The target is a bacterial transcriptional regulator.

Target sequence: MGDASEPRSGCPINAAVEVFGDRWSLLILRDIIFGGRRYFRELQANSMEGIASNILADRLKRLVDAGLLTREDARPGQRARYSLTEPAIQLVPVFAQLGSWGIRHRPADAELRAGAELLEQGGPTLWQEMMDELRRAHLGSDISPRSPERARDA

Starting minibinder sequence: MIRFFDFFHLLSFVKVDPDNSHVLIIIIFLVVQKWDEIDEDEESGTIYVEYKGENYEVTYEKDENGNYRVKSIKDDDGTELKIRQ

A model of the two together, with the target as the first chain:
Amino acid sequence: MGDASEPRSGCPINAAVEVFGDRWSLLILRDIIFGGRRYFRELQANSMEGIASNILADRLKRLVDAGLLTREDARPGQRARYSLTEPAIQLVPVFAQLGSWGIRHRPADAELRAGAELLEQGGPTLWQEMMDELRRAHLGSDISPRSPERARDA
Amino acid sequence: MIRFFDFFHLLSFVKVDPDNSHVLIIIIFLVVQKWDEIDEDEESGTIYVEYKGENYEVTYEKDENGNYRVKSIKDDDGTELKIRQ
């Protein structure tokens, strides 16, 4: 999402589709949010749909460029770490409703249906608490003890 | 077949009482956020999560297919939350 001076339409649904309306972007975000994956190799190795490495690399770059993720470059010998941004964290209710639609209208693995149903049934109170925990885990990196900026500000 | 540690998979094998599901679901979600604490070479392990000022001890194990399952959840007092594997 480099220079998007003229989107295809002014529809807010289209604005979302332009960001994550491909086959992979939402699944990558699902795996970060609900799988705790924050590194390239984890995202690739644990992809239930079998994402190829070149597609994963491209989609992660697009998500960073679109402001859904940030990437902290690693020191030598360490892996680069992806963090959700506030816009990405706000997808929790969207994933709950997307899963709800999926279990009602498409075939789904019986094991995974139960989890999706619990997420849906938990409702806005549950989703809000989940988003708060993601904010602590991903946005708190600017104030975490390991952050140089946080150390100077304390 | 699920071969990794994630929220939906872990929830699929835990019987959650609808009246108390909120806390259990959040604890599972928090465990998942600590994926980087998993030692994949071990058959079992323990993760600690904090929720609303209380620390929970969560034990997990791998089954024969390499899929992770929650074995127990204990609160600060050592009281085990009811779950079914």

All structures and binding outcomes described here come from computational prediction, and none is measured.

Round 1. Phe4, in the binder's opening loop, rests against the target's Met48. Is Phe4Gly predicted to raise, lower or preserve binding?

Result: It roughly preserves it. Glycine makes no lasting contact with the target, so the ring's contact with Met48 seems to contribute little. The starting design remains the running best.

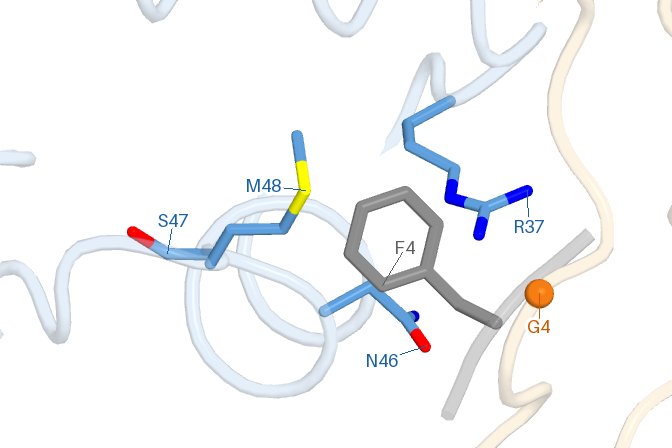
Phe4Gly near the target's Arg37, Asn46, Ser47 and Met48, with the old side chain in gray, the new in orange and target residues in blue. The close-ups each come from a single predicted structure, whose polar contacts are dashed; the text counts only contacts that most of the models share.

Round 2. The binder's neighbouring Arg3 only grazes the target's Asn46. Is the effect of Arg3Asn on predicted affinity positive, negative or null?

Result: Positive. Asn3 hydrogen-bonds through its backbone to the target's Arg37 and Asn46. The binder's Ile2 also settles against Asn46, while Phe5 gives up its backbone bond to Arg37. A short, neutral side chain may let the loop lie closer to this positively charged spot. Arg3Asn joins the running best.

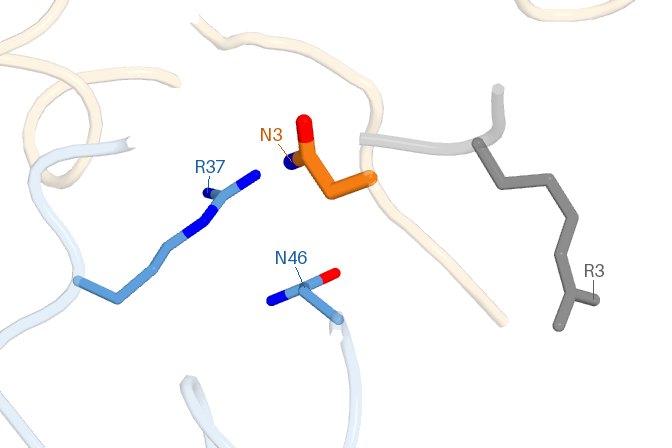
Arg3Asn with the target's Arg37 and Asn46.

Round 3. Val16, in a binder loop, touches the target's Leu118. Is complex formation predicted to be favoured or disfavoured by Val16Leu?

Result: Neither; it is about the same. Leucine meets the same Leu118 and finds no new partner, so either aliphatic side chain appears sufficient. Val16 stays.

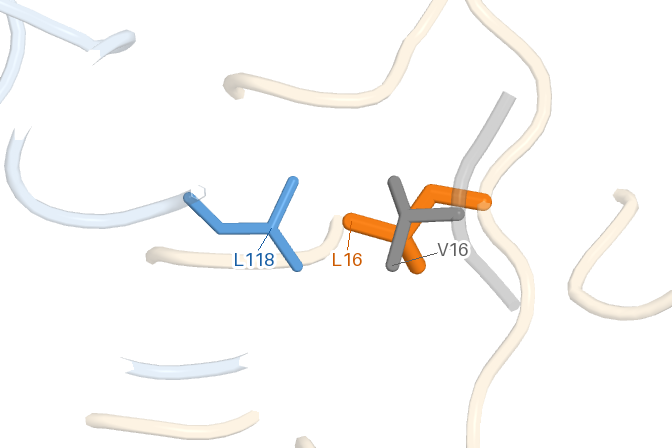
Val16Leu with the target's Leu118.

Round 4. The backbone of the binder's Asn3 bonds to the target's Arg37 and Asn46. Does Asn3Tyr raise, lower or preserve predicted binding?

Result: It lowers it. Tyrosine loses those bonds and merely brushes Asn46, although the binder's Phe5 regains its bond to Arg37. Like the original arginine, tyrosine may be too large for the loop to sit closely. Asn3 stays.

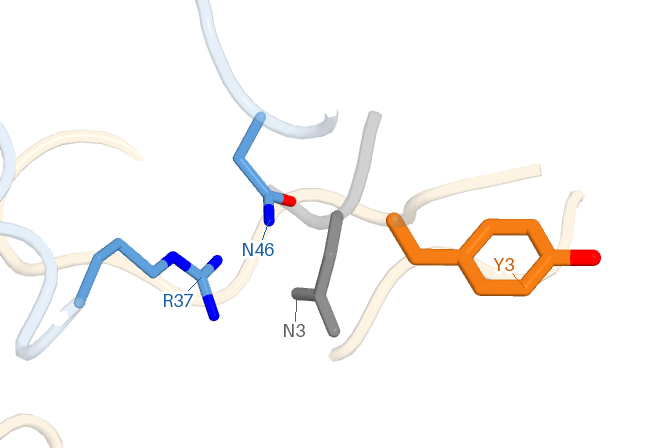
Asn3Tyr with the target's Arg37 and Asn46.

Round 5. Consider again the binder's Val16, beside the target's Leu118. Is the modelled effect of Val16Trp on affinity positive, negative or null?

Result: Negative. Tryptophan touches Leu118 and reaches the target's Gln121, and the binder's His22 picks up a hydrogen bond to the target's Glu129. These added contacts do not explain the decline; perhaps a site that accepts valine or leucine accommodates so large a ring poorly. Val16 stays.

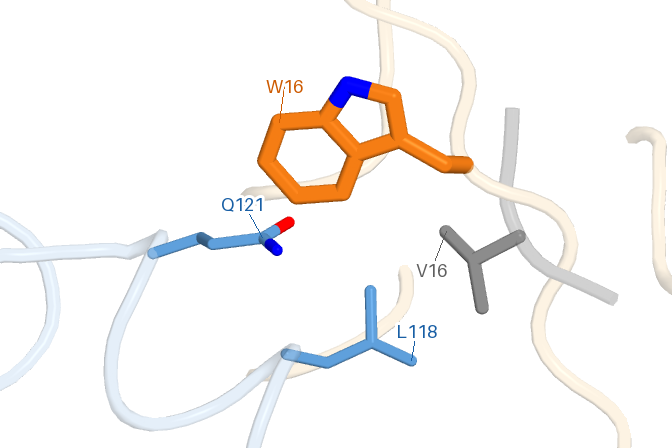
Val16Trp with the target's Leu118 and Gln121.

Round 6. Tyr51, on the binder's first strand, hydrogen-bonds to the target's Glu129. In the prediction, does Tyr51Arg favour or disfavour complex formation?

Result: It favours it. Arg51 forms a salt bridge with Glu129, and the binder's His22 hydrogen-bonds to that glutamate too. Arginine's long reach and charged, hydrogen-bonding tip probably suit the carboxylate better than a neutral hydroxyl does. The running best now carries Arg3Asn and Tyr51Arg.

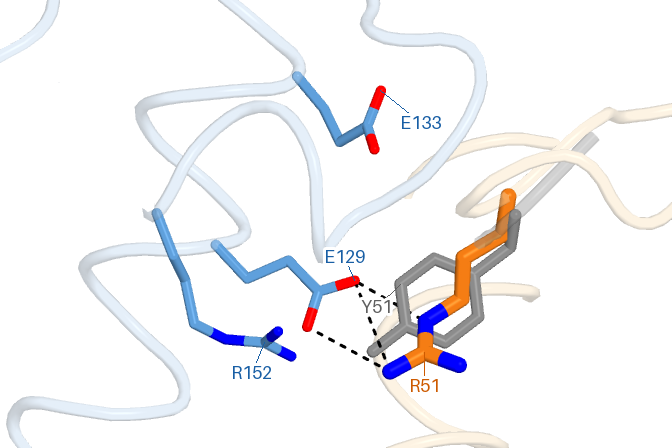
Tyr51Arg with the target's Glu129, Glu133 and Arg152.

Round 7. Phe5, in the binder's opening loop, makes only glancing contact with the target's Gly35 and Arg37. Is Phe5Val expected to raise, lower or preserve binding?

Result: It lowers it. Val5 gains a backbone bond to Arg37, but the binder's Asn3 loses its own, and Ile2 leaves the target's Asn46 and Met48. Phenylalanine may help position the loop despite touching so little. Phe5 stays.

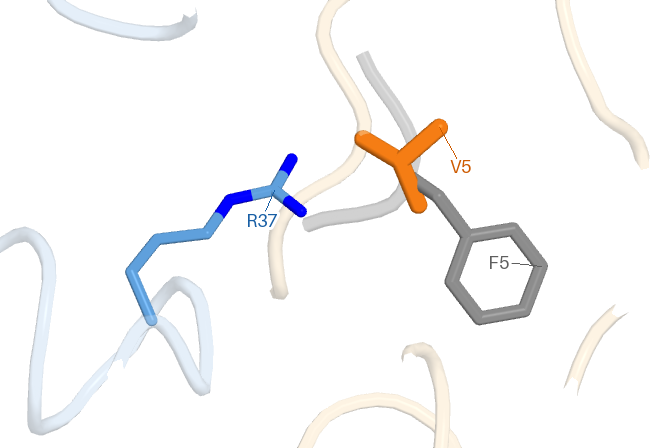
Phe5Val with the target's Arg37.

Round 8. Ser12, in the binder's first helix, lies against the target's Glu111. Is the effect of Ser12Ala on computed affinity positive, negative or null?

Result: Essentially null. Alanine keeps that contact, suggesting that the hydroxyl is dispensable. Elsewhere, the binder's Phe5 gains a backbone bond to the target's Arg37, and Phe7 loses touch with the target's Leu119. Ser12 stays.

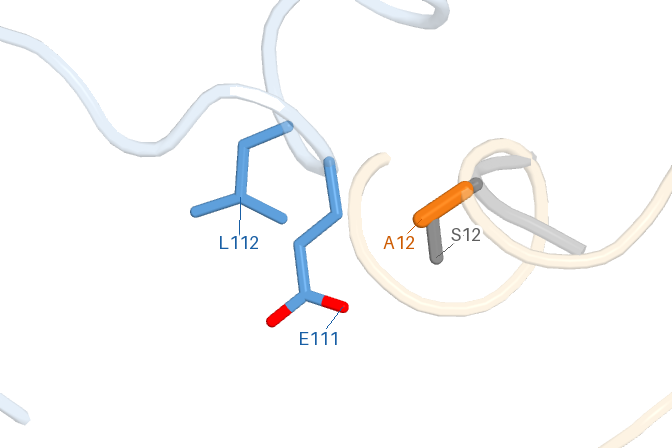
Ser12Ala with the target's Glu111 and Leu112.

Round 9. His22, in the binder's second helix, sits against the target's Thr125 and Leu126 and hydrogen-bonds to Glu129. Is the modelled complex favoured or disfavoured by His22Lys?

Result: Disfavoured. Despite its charge, lysine does not pair with Glu129; it touches the target's Gly122 and hydrogen-bonds to Thr125. The binder's Ile2 also loses the target's Met48. Histidine's compact ring seems better shaped to cover Leu126 while bonding to the glutamate. His22 stays.

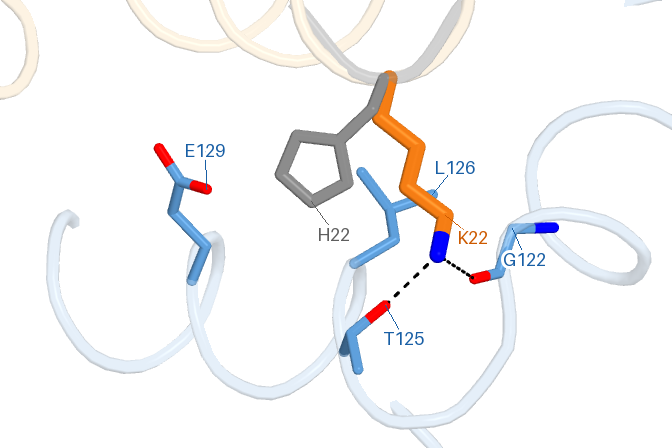
His22Lys with the target's Gly122, Thr125, Leu126 and Glu129.

Round 10. Ile25, in the same binder helix, contacts the target's Leu118 and Leu126. Does Ile25Tyr raise, lower or preserve predicted binding?

Result: It lowers it sharply. Tyrosine keeps both leucines and reaches the target's Leu119 and Met130, but the binder shifts position and its opening loop trades contacts. The likely cause is a large, polar-tipped ring wedged into a hydrophobic space that is already filled. Ile25 stays.

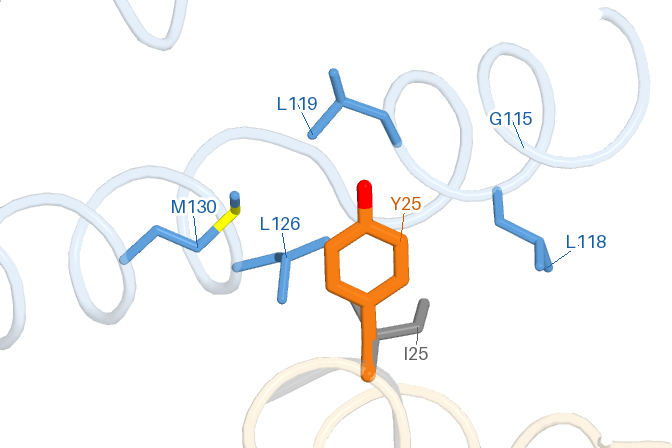
Ile25Tyr with the target's Gly115, Leu118, Leu119, Leu126 and Met130.

Round 11. Next along that helix, Ile26 lies against the target's Leu126, Glu129 and Met130. Is the predicted effect of Ile26Arg on affinity positive, negative or null?

Result: Strongly negative. Arginine keeps Leu126 and forms a salt bridge with Glu129, but loses Met130. The binder's His22 also comes away from the target's Thr125 and Leu126, and the opening loop's contacts change. The new charge pair apparently cannot repay the lost hydrophobic fit. Ile26 stays.

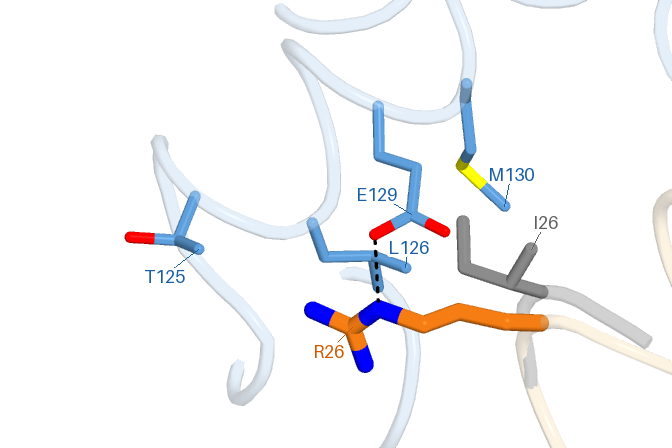
Ile26Arg with the target's Thr125, Leu126, Glu129 and Met130.

Round 12. Phe8, in the binder's first helix, nestles among the target's Phe34, Gly115, Ala116 and Leu119. Is complex formation predicted to be favoured or disfavoured by Phe8Leu?

Result: Heavily disfavoured. Leucine touches only the target's Leu112 and Gly115, the binder moves, and its opening loop rearranges. The small Gly115 and Ala116 probably leave a hollow that a flat aromatic ring fills and leucine cannot. Phe8 stays.

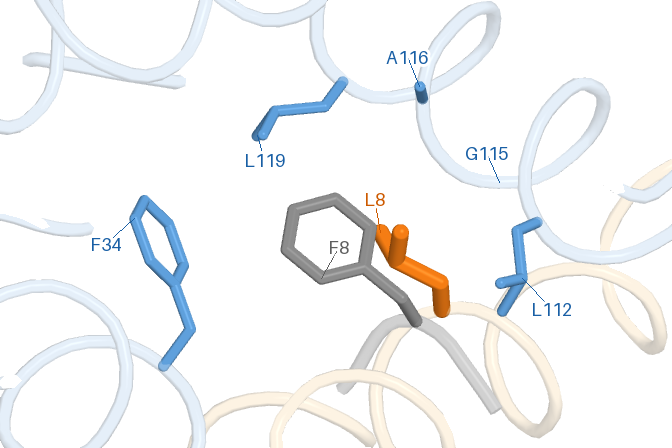
Phe8Leu with the target's Phe34, Leu112, Gly115, Ala116 and Leu119.

Round 13. Beside it, the binder's His9 contacts the target's Met48 and Leu112. Is His9Val predicted to raise, lower or preserve binding?

Result: It lowers it. Valine scarcely reaches Leu112 and misses Met48. The binder's Asn3 also loses its backbone bonds to the target's Arg37 and Asn46. Histidine's ring may span the gap between Met48 and Leu112 and so steady the nearby loop. His9 stays.

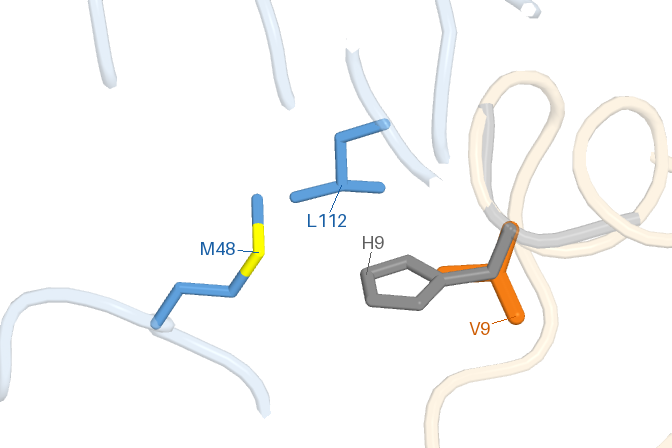
His9Val with the target's Met48 and Leu112.

Round 14. Start again from the binder's His9, against the target's Met48 and Leu112. Is the effect of His9Met on modelled affinity positive, negative or null?

Result: Negative. Methionine only skims the target's Glu111 and Leu112, and the binder's Phe4 replaces Ile2 against the target's Asn46. Since both a short and a long hydrophobic side chain fall short, histidine's shape or polarity seems to matter. His9 stays.

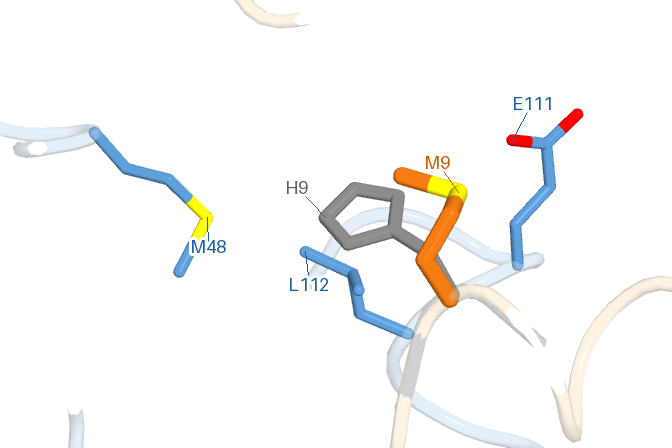
His9Met with the target's Met48, Glu111 and Leu112.

Round 15. Phe29, in the binder's second helix, meets the target's Ile33, Phe34, Met130 and Leu134. Does Phe29Ala favour or disfavour the predicted complex?

Result: It disfavours it. Alanine retains just a faint contact with Met130, presumably leaving the hydrophobic patch poorly covered. A new hydrogen bond from the binder's Gln33 to the target's His138 does not compensate. Phe29 stays.

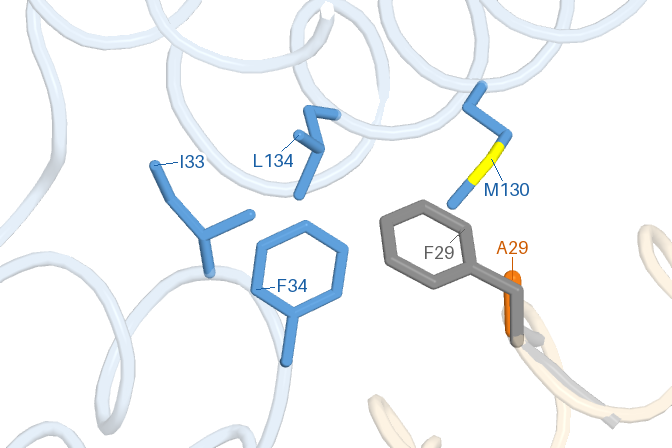
Phe29Ala with the target's Ile33, Phe34, Met130 and Leu134.

Round 16. Trp35, further along that helix, lies over the target's Gly36, Arg37 and Glu42 and hydrogen-bonds to the Gly36 backbone. Does Trp35Gln raise, lower or preserve computed binding?

Result: It roughly preserves it. Glutamine still touches Gly36 and bonds instead to the backbone of the target's Gly35. A hydrogen bond to this loop may be enough, with the large ring adding little. Trp35 stays.

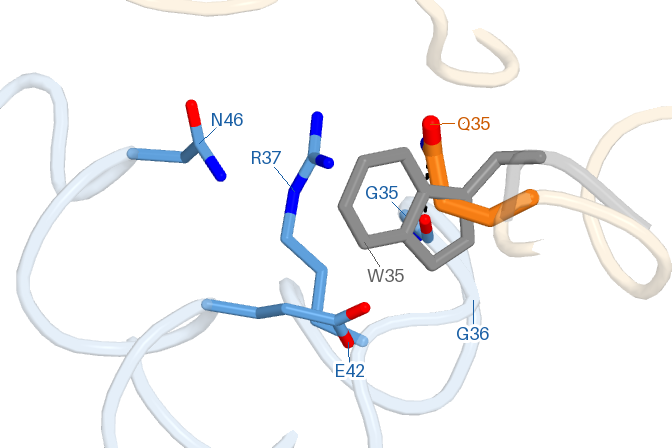
Trp35Gln with the target's Gly35, Gly36, Arg37, Glu42 and Asn46.

Round 17. Return to the binder's Phe5, lightly touching the target's Gly35 and Arg37. Is the expected effect of Phe5Tyr on affinity positive, negative or null?

Result: Negative. Tyrosine only grazes Arg37, the binder's Asn3 loses its backbone bonds, and Ile2 leaves the target's Met48. As with valine, the cost seems to come through the neighbouring loop residues, though the contacts do not show why a hydroxyl disturbs them. Phe5 stays.

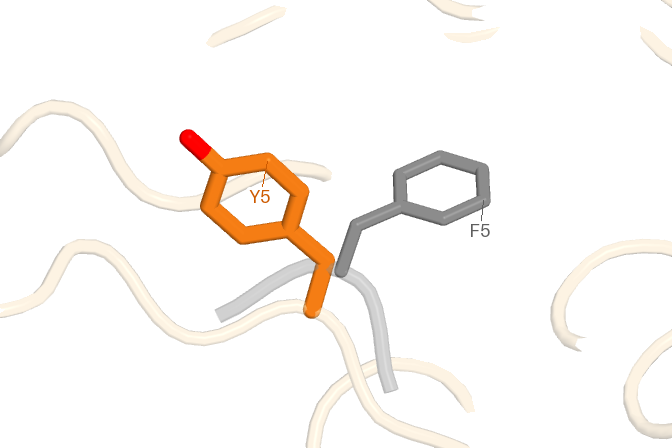
Phe5Tyr, with no target residue near enough to be drawn.

Round 18. The binder's Arg51 forms a salt bridge with the target's Glu129. Is the modelled complex favoured or disfavoured by Arg51Lys?

Result: Disfavoured. Lysine hardly reaches Glu129, and the binder's His22 loses its bond to it, while Phe5 gains a backbone bond to the target's Arg37. Positive charge alone seems insufficient without arginine's length and broad tip. Arg51 stays.

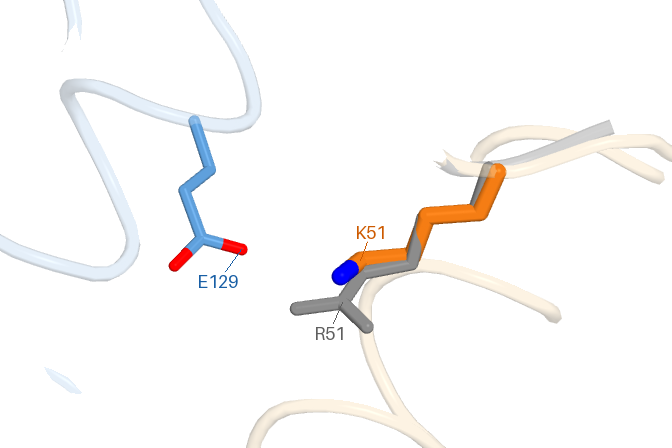
Arg51Lys with the target's Glu129.

Round 19. The binder's Ile25 sits against the target's Leu118 and Leu126. Is Ile25Val predicted to raise, lower or preserve binding?

Result: It roughly preserves it. Valine keeps both leucines, although the binder's Phe7 loses the target's Leu119. This site apparently tolerates slight trimming far better than tyrosine's bulk. Ile25 stays.

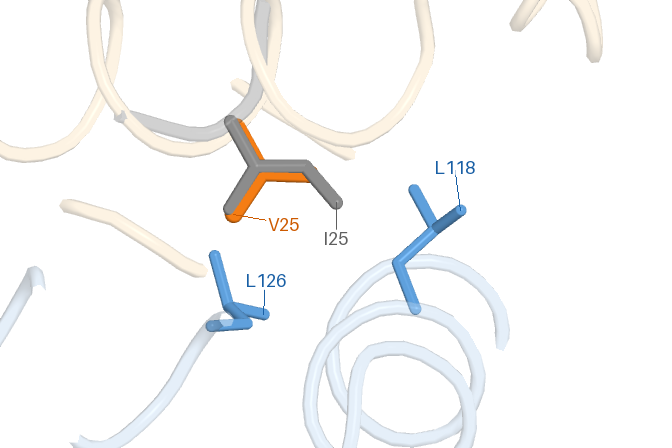
Ile25Val with the target's Leu118 and Leu126.

The overall best design carries Arg3Asn and Tyr51Arg. It is predicted to bind far better than the starting design, and its interface is modelled with confidence.

Final sequence: MINFFDFFHLLSFVKVDPDNSHVLIIIIFLVVQKWDEIDEDEESGTIYVERKGENYEVTYEKDENGNYRVKSIKDDDGTELKIRQ

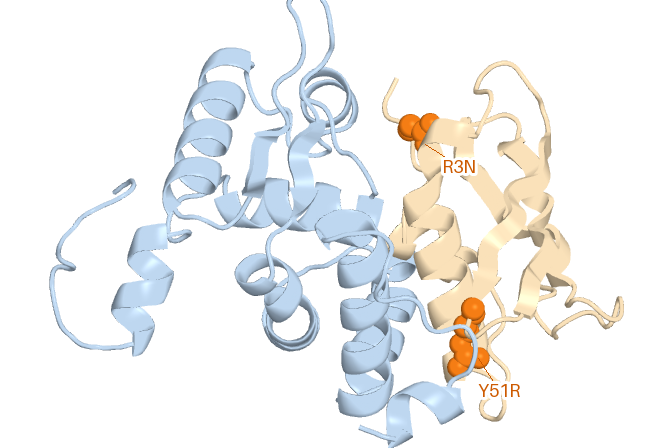
The final complex, with the target in pale blue, the binder in pale orange and the side chains that differ from the start as orange spheres.

What does this target want from a binder? The predictions favour a closely fitted hydrophobic core. That means a phenylalanine at binder position 8, against the target's Phe34, Gly115, Ala116 and Leu119, and another at 29, against Ile33, Phe34, Met130 and Leu134. They favour isoleucine or valine at 25 and isoleucine at 26, together covering the target's Leu118, Leu126 and Met130. The binder's Phe7 also lies in this core, but is not tested by any edit.

Around the core, the predictions favour arginine at binder position 51 and histidine at 22, both engaging the target's Glu129, and histidine at 9, against Met48 and Leu112. In the opening loop they favour Asn3, whose backbone bonds to the target's Arg37 and Asn46, with Phe5 nearby. Glycine at 4, alanine at 12, leucine at 16 and glutamine at 35 are each tolerated without gain.

The predictions argue against bulky rings at 3, 16 and 25, smaller side chains at 8 and 29, arginine at 26, and lysine at 22 or 51. An added contact or salt bridge is no guarantee of better predicted binding, especially when it disturbs the hydrophobic fit.